# Side-chain edits in a minibinder for A-type ATP synthase subunit F

The target is archaeal A-type ATP synthase subunit F.

Target sequence: MELAVIGKSEFVTGFRLSGIKKIYEVADAAETESAVKEVLDDNNIGIIVMHNDDIGNLPEILMKNLNESVQPTVVALGGSGEGSTSLRDKIKQAVGVDLWK

Starting binder sequence: PSFRVRELIRDGIVLIYRAENANDARALENAADRVAEELKKKGLTRFERIFLFGLELFLATLAIVLRKGRFVDIALETAREAAENFKRALNN

Structure prediction before any mutation:
Amino acid sequence: MELAVIGKSEFVTGFRLSGIKKIYEVADAAETESAVKEVLDDNNIGIIVMHNDDIGNLPEILMKNLNESVQPTVVALGGSGEGSTSLRDKIKQAVGVDLWK
Amino acid sequence: PSFRVRELIRDGIVLIYRAENANDARALENAADRVAEELKKKGLTRFERIFLFGLELFLATLAIVLRKGRFVDIALETAREAAENFKRALNN
Repeated sequence: MELAVIGKSEFVTGFRLSGIKKIYEVADAAETESAVKEVLDDNNIGIIVMHNDDIGNLPEILMKNLNESVQPTVVALGGSGEGSTSLRDKIKQAVGVDLWK
Repeated sequence: PSFRVRELIRDGIVLIYRAENANDARALENAADRVAEELKKKGLTRFERIFLFGLELFLATLAIVLRKGRFVDIALETAREAAENFKRALNN
């Protein structure tokens, strides 16, 4: 059972450098949707880590499937809740671009 | 890296190794917040920013998983492996 990360380049970079093997680097909403479908069907993945903004850009049915999933369990970082703008600002400062604009 | 950056990384590593259950989530969140405050500062190198950002994400991820109580063993093992990699990078 493994942990997978789905996200834009700078979101996944820290996880990759720390040694996470299941990295799904995605550049747009279409690639994100494809990665999410693949991971939801992978019985070896117990945890998915994603930014809330990427989850929010998914089709409603897929977003519901992610949010209701027990295996894998979704860890949503940042997003529409408190702290969302702060996380985007930190990514922007670290890499000089805002991946969600 | 600066003394403050090294201190934050060391403290984060200790918390990751000690974490066991939902009772540890607040300490992990507080550590993530301290890293977030340091990331607001100017003058950090690109390496320090990427490294601190990764640490913040791991601390936040672990706290969330501990509160959810699902797949905790996977999250703890993964985070401890990541902490070893962070520790190795500090000791260069």

All structures and binding effects described here are predicted by computation rather than measured at the bench.

## Round 1: F71N

Binder F71, in the loop between helices 3 and 4, lies against target M1, G46, I47 and Q71. With F71N, predicted binding improves, and the variant becomes the current lead.

The asparagine still touches target I47 and forms hydrogen bonds to Q71, T73 and the backbone of G46, although binder K68 loses its packing against target T73. This site probably accommodates a compact polar side chain more readily than an aromatic ring.

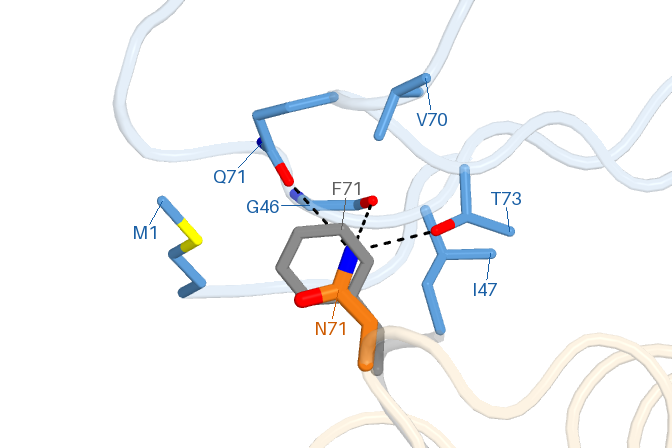
F71N beside target M1, G46, I47, Q71 and T73, with the old side chain in gray, the new one in orange and target residues in blue. In every panel, a dashed line is a polar contact in that particular model; a bond that most other predictions lack is treated as absent in the text.

## Round 2: F53D/V65A

On binder helix 3, F53 touches target L87 and I91, while V65 meets target I47. The F53D/V65A variant is predicted to bind less strongly than the current lead and is set aside.

D53 finds no stable partner, A65 only grazes target V75, and binder R49 loses target A94. Lost hydrophobic contact at target I47 could be responsible, as could a carboxylate placed near target E10; the paired edits leave the cause open.

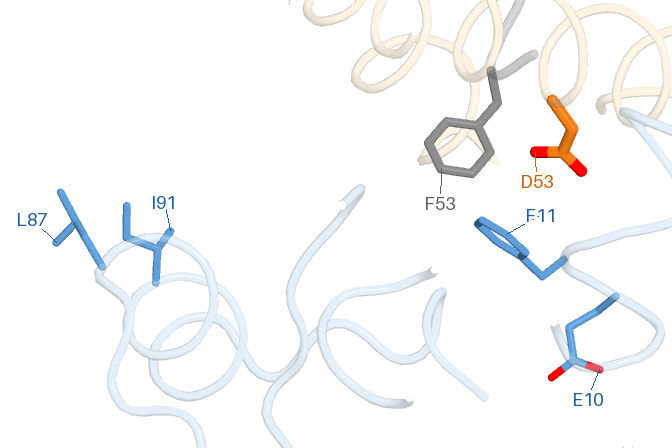
F53D with target E10, F11, L87 and I91.

## Round 3: F58I/E77R

F58 on binder helix 3 rests against target F15, S18 and I20, whereas E77 on helix 4 has no lasting contact. For F58I/E77R, the computed result is a gain in binding over the current lead, and both edits are carried forward.

I58 keeps target F15 and S18, while R77 forms a salt bridge with target E2 and a hydrogen bond to the M1 backbone. Binder L57, K68 and I74 pick up target G14, T73 and L3, respectively. Reversing the charge near a target glutamate is a plausible benefit, but the smaller residue at 58 may also help the helix settle.

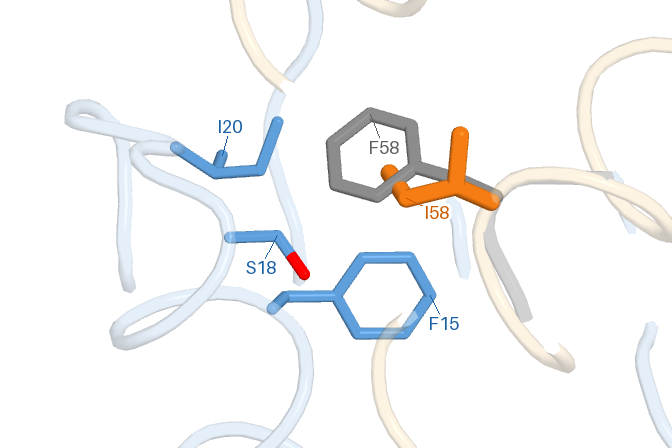
F58I with target F15, S18 and I20.

## Round 4: I64N

Binder I64, on helix 3, touches V75 in a target strand. In the model, the I64N variant is about as good a binder as the current lead, which retains I64.

Asparagine also reaches target V75, while binder K68 slips away from target T73. The position apparently does not require a hydrophobic side chain.

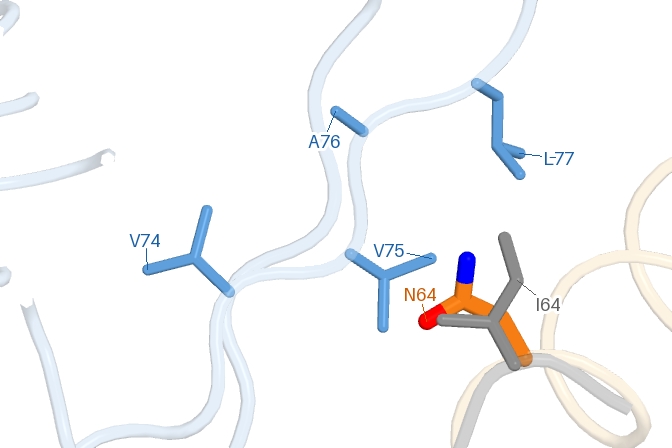
I64N with target V74, V75, A76 and L77.

## Round 5: I74F

I74 on binder helix 4 nestles among target M1, E2, L3, G46 and I47. I74F is expected to give a poorer binder than the current lead and is not kept.

The ring retains these neighbors except G46. Binder N71 gains target M1, but V65 loses target I47, T78 loses target L3, and R77 loses its hydrogen bond to target M1. The extra bulk seems to disturb the surrounding fit.

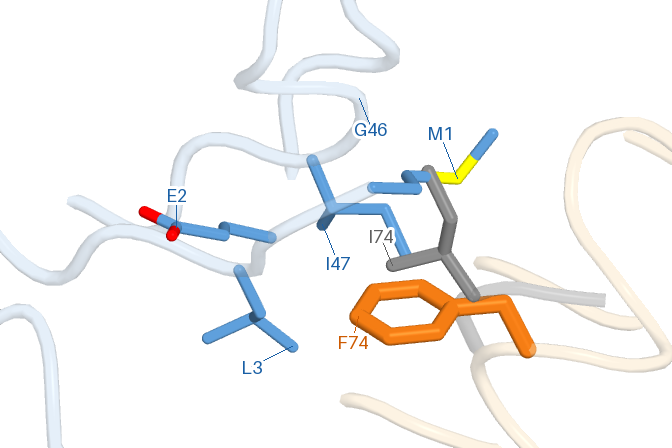
I74F with target M1, E2, L3, G46 and I47.

## Round 6: R49W

R49, on binder helix 3, makes no persistent contact with the target in the current lead. With R49W, predicted binding holds steady, and arginine stays.

Tryptophan reaches target K90 and A94. The added contact brings no evident advantage, which suggests that this patch contributes little.

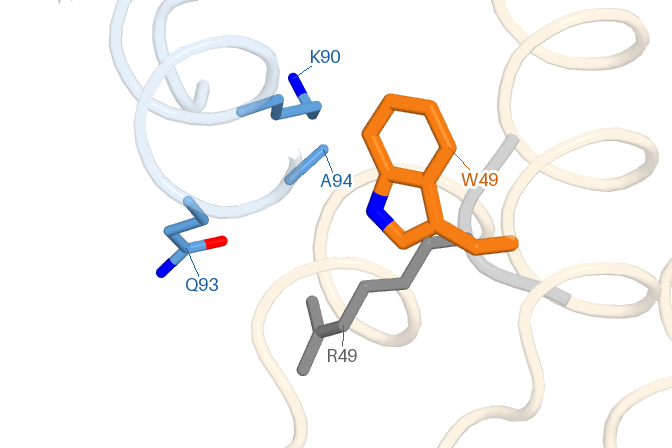
R49W with target K90, Q93 and A94.

## Round 7: R46E/T61I

Both positions belong to binder helix 3, where R46 has no regular partner and T61 touches target V75. The R46E/T61I variant is computed to bind less strongly than the current lead, and neither edit is retained.

E46 remains unengaged. I61 exchanges target V75 for F15, V49 and L77, while binder L57 loses target G14 and binder I58 loses target F15. The larger residue may displace its neighbors, though an effect of the charge reversal cannot be excluded.

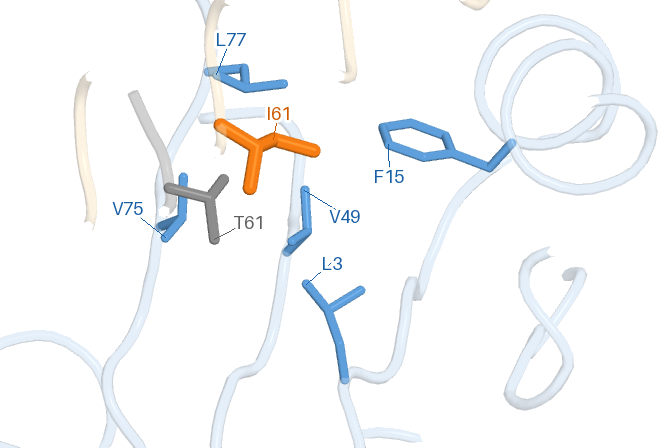
T61I with target L3, F15, V49, V75 and L77.

## Round 8: I50Y

I50 on binder helix 3 leans against L17 in a target helix. The binding prediction for I50Y is parity with the current lead, so isoleucine remains.

Tyrosine keeps target L17, adds T13 and forms a hydrogen bond to E10. That bond may do little more than repay the cost of taking both polar groups out of water.

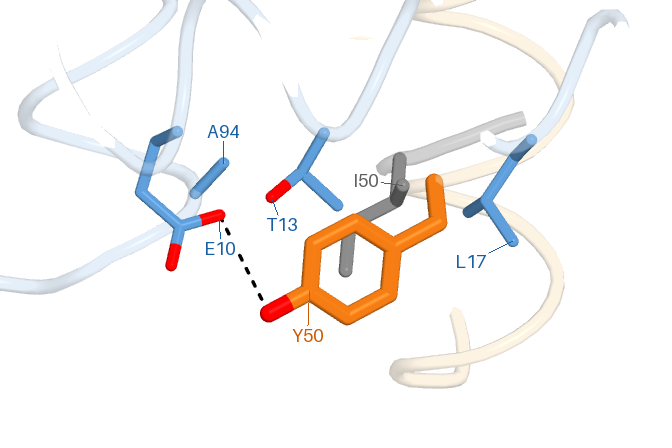
I50Y with target E10, T13, L17 and A94.

## Round 9: T61I/I74P

Binder T61 meets target V75 from helix 3, and binder I74 meets target M1, E2, L3, G46 and I47 from helix 4. The T61I/I74P variant is modelled as a far worse binder than the current lead and is dropped.

No reliable bound arrangement emerges, so new contacts cannot be assigned. Proline lacks the backbone amide hydrogen that a helix uses and may distort helix 4. T61I, also present in the round 7 variant, may share responsibility.

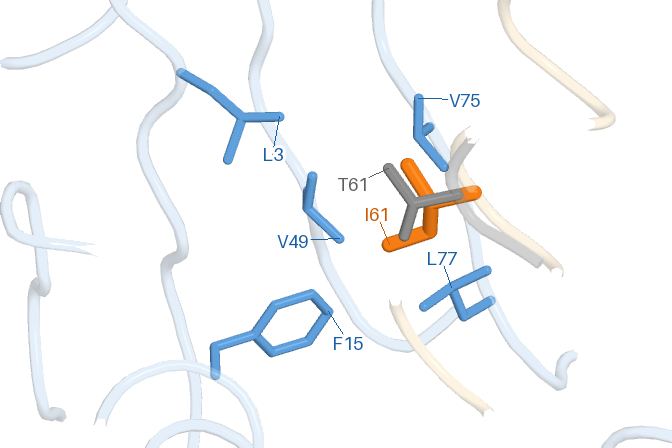
T61I with target F15, V49, V75 and L77, the variant superimposed on the earlier design's pose.

## Round 10: N71F/I74M

Binder N71 hydrogen-bonds from its loop to target G46, Q71 and T73, and nearby I74 sits against target M1, E2, L3, G46 and I47. N71F/I74M is predicted to make a poorer binder than the current lead, which stands.

M74 preserves the isoleucine's contacts. F71 touches target M1, G46, I47, Q71 and T73 but gives up the hydrogen bonds. A penalty for the ring would agree with round 1, although the flexible methionine could carry its own cost.

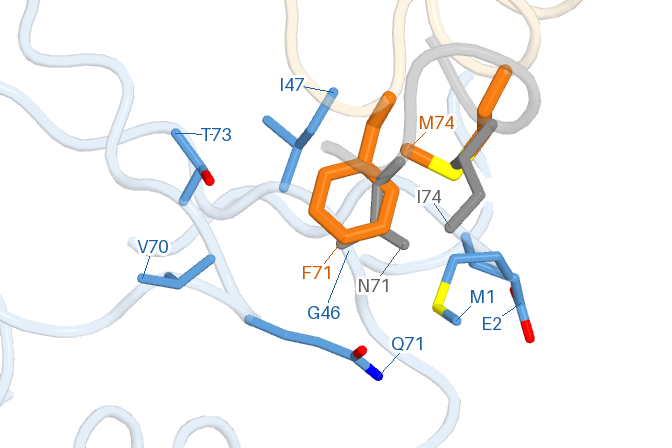
N71F/I74M with target M1, E2, G46, I47, Q71 and T73.

## Round 11: A60I

A60 on binder helix 3 only brushes target L77. With A60I, modelled binding is essentially unchanged, and the edit is not adopted.

Isoleucine makes fuller contact with target L77. There appears to be room for a larger hydrophobic group here, but little reward for supplying one.

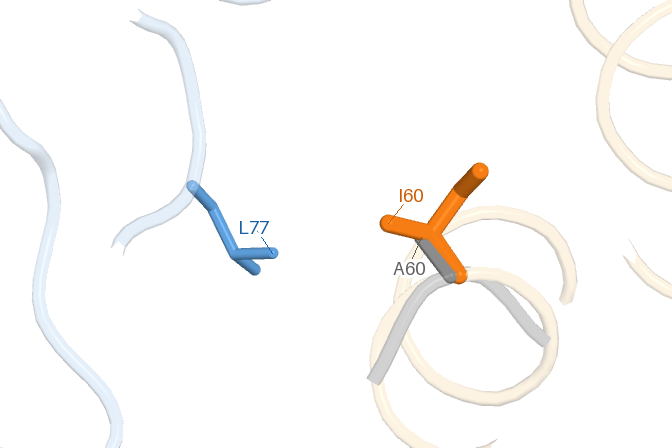
A60I with target L77.

## Round 12: V65I/T78L

V65 on binder helix 3 and T78 on helix 4 touch the target's strand residues I47 and L3, respectively. The V65I/T78L variant is expected to bind far less strongly than the current lead and is discarded.

I65 keeps target I47 and adds T73 and V75, and L78 still meets target L3. Binder I74, however, loses target E2, L3 and G46. The enlarged side chains may prop it away from the surface, though their separate effects are unknown.

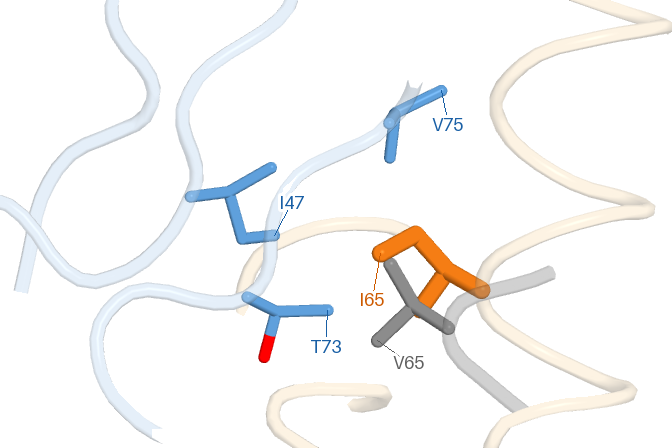
V65I with target I47, T73 and V75.

## Round 13: F53Q/L57G

On binder helix 3, F53 contacts target L87 and I91, and L57 contacts target G14 and F15. For F53Q/L57G, the predicted result is a gain in binding, and both edits enter the current lead.

Q53 makes only glancing contact with target E10, as does G57 with target F15 and L77. Elsewhere, binder I50 gains target T13 and binder F51 gains target L17. The edited residues' own contacts do not explain the gain. Removing bulk perhaps lets this end of helix 3 sit better against the target helix.

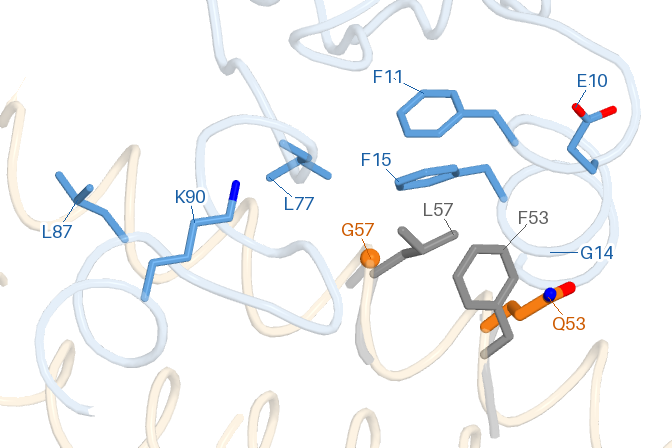
F53Q/L57G with target E10, F11, G14, F15, L77 and L87.

## Round 14: N71G/N85V

Binder N71 hydrogen-bonds to target G46, Q71 and T73, while N85 on helix 4 bonds to the backbone of target S18. The N71G/N85V variant is computed to be about as good a binder as the current lead, which keeps both asparagines.

G71 just skims target I47 and T73, and V85 touches target S18 without the hydrogen bond. New bonds may compensate, one from binder K68 to the target V74 backbone and another from the binder R70 backbone to target T73. Avoiding bulk at 71 may therefore matter more than the asparagine's particular bonds.

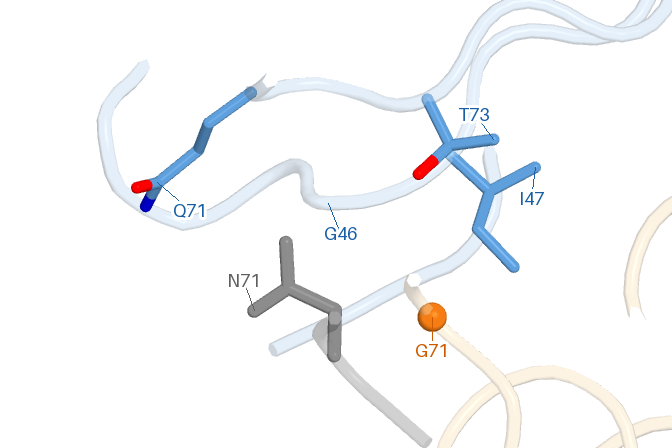
N71G with target G46, I47, Q71 and T73.

## Round 15: E81H/N85S

On binder helix 4, E81 lightly touches target S18, and N85 both rests against that serine and bonds to its backbone. E81H/N85S is predicted to bind on par with the current lead and is not carried forward.

H81 reaches target G19, while S85 loses the hydrogen bond and scarcely meets target L17 and S18. As in round 14, the bond from position 85 looks dispensable, unless the accompanying edit offsets its loss.

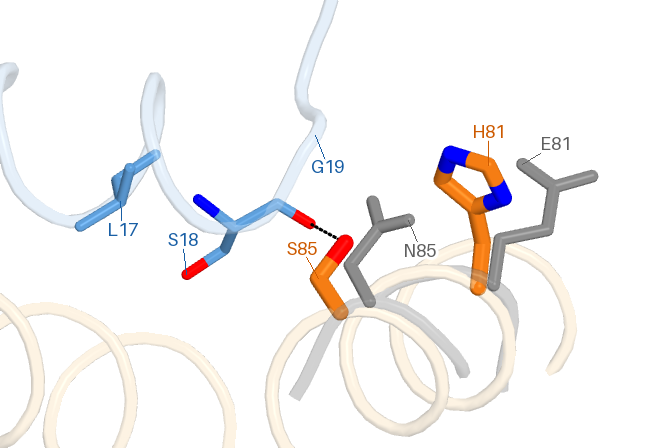
E81H/N85S with target L17, S18 and G19.

## Round 16: N71Y/T78I

Binder loop residue N71 touches target I47 and bonds to G46, Q71 and T73, while T78 on binder helix 4 meets target L3. With N71Y/T78I, predicted binding weakens, and the current lead is unchanged.

Y71 spreads over target M1, G46, I47, Q71 and T73, keeping a hydrogen bond only to Q71, and I78 stays on target L3. Binder K68 gains a bond to the target V74 backbone, but binder I74 loses target G46. An aromatic ring at 71 again seems unfavorable, although enlargement at 78 also accompanies the loss in round 12.

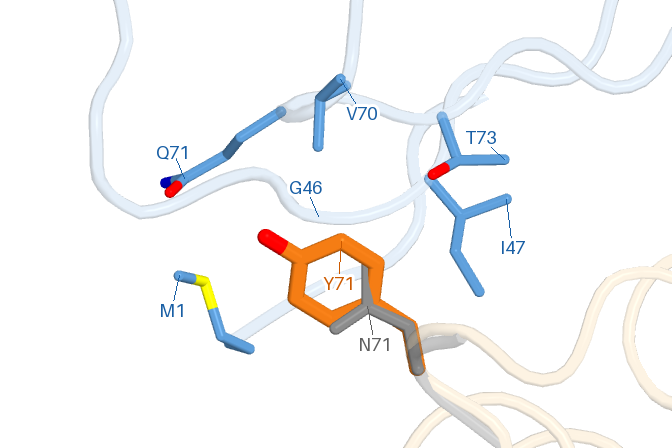
N71Y with target M1, G46, I47, Q71 and T73, the old binder superimposed on the new pose.

## Round 17: I58V/K68M

Along binder helix 3, I58 contacts target F15 and S18, and K68 contacts target T73. The I58V/K68M variant is expected to bind about as strongly as the current lead, and neither edit is kept.

V58 has only faint contact with the same partners, while M68 holds target T73. Binder R77 regains its salt bridge with target E2, and binder T78 picks up target I20. These adjustments may balance the shorter reach at 58, and the charge at 68 appears nonessential.

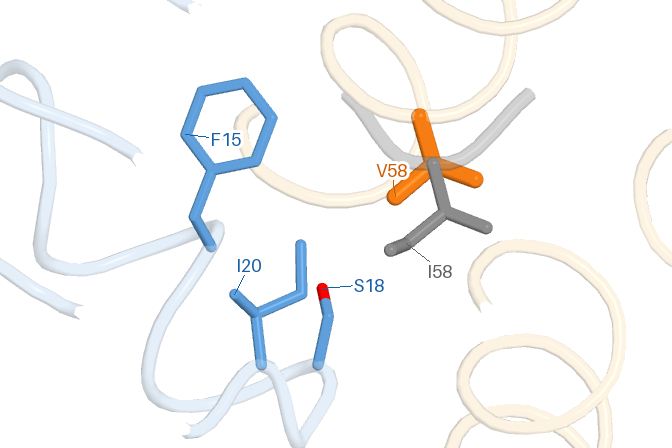
I58V with target F15, S18 and I20.

## Round 18: I50V/R70H

I50 on binder helix 3 lies against target T13 and L17, and binder loop residue R70 against target V70. For I50V/R70H, computed binding is level with the current lead, which stays as it is.

Both replacements keep those partners, and the H70 backbone bonds to target T73. Binder K68 trades its contact with target T73 for a bond to the V74 backbone. Preserved packing probably accounts for the tolerance.

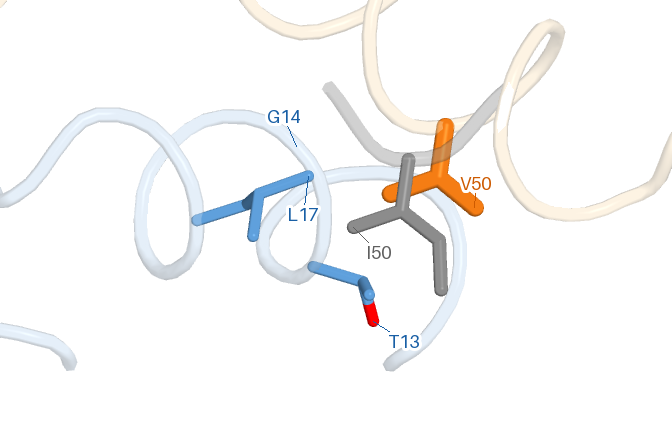
I50V with target T13, G14 and L17.

## Round 19: A82S

A82 on binder helix 4 sits against target S18. The A82S variant is modelled as roughly as good a binder as the current lead, and alanine is retained.

Serine keeps the contact and adds a hydrogen bond to the target S18 backbone. Desolvating the hydroxyl, or serine's lower helix propensity, may cancel the benefit.

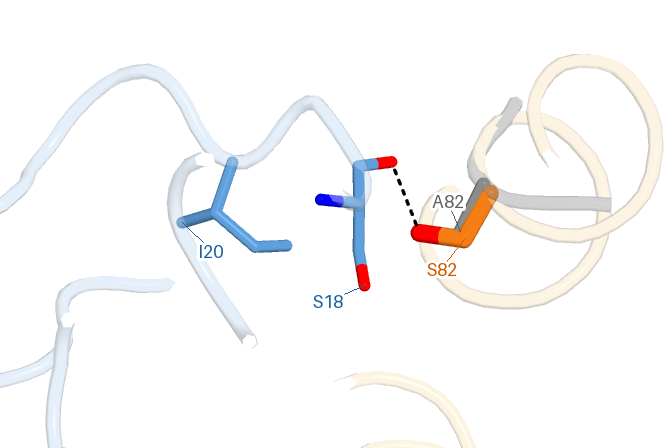
A82S with target S18 and I20.

## The F53Q/L57G/F58I/F71N/E77R design

The best design overall combines the edits of rounds 1, 3 and 13. It is predicted to bind far better than the start, and its interface is modelled with confidence.

Final binder sequence: PSFRVRELIRDGIVLIYRAENANDARALENAADRVAEELKKKGLTRFERIFLQGLEGILATLAIVLRKGRNVDIALRTAREAAENFKRALNN

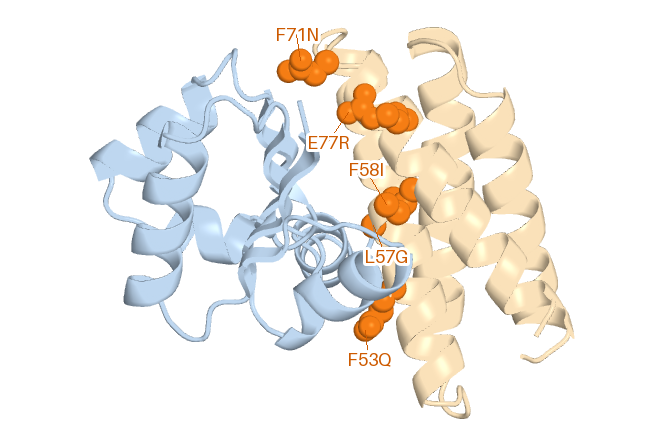
The whole final complex, with the target in pale blue, the binder in pale orange and the side chains that differ from the start as orange spheres.

## What the target favors

The predictions favor modestly sized side chains facing the target's strands. Binder T61 and I64 cover target V75, V65 covers target I47, T78 covers target L3, and I74 fits among target M1, E2, G46 and I47. Isoleucine is the preferred residue among those tried at 74. In the adjacent binder loop, position 71 does best with something small, such as an asparagine that bonds to target G46, Q71 and T73. Arginine at 77, near target M1 and E2, is favored as part of a paired edit.

Against the target helix, hydrophobic binder residues I50, F51, I58 and F86 cover target T13, F15, L17 and S18, with binder A82 and N85 also meeting that serine. Reduced bulk at binder positions 53, 57 and 58 accompanies predicted gains, though none of these edits is tested alone. Extra contacts from positions 49, 50, 60 and 82 bring no clear return.

The predictions argue against aromatic rings at binder positions 71 and 74. On the less direct evidence of paired edits, they also disfavor proline at 74, larger side chains at 61, 65 and 78, and aspartate at 53 combined with alanine at 65. In general, they favor side chains that fit their own site while leaving neighboring contacts in place.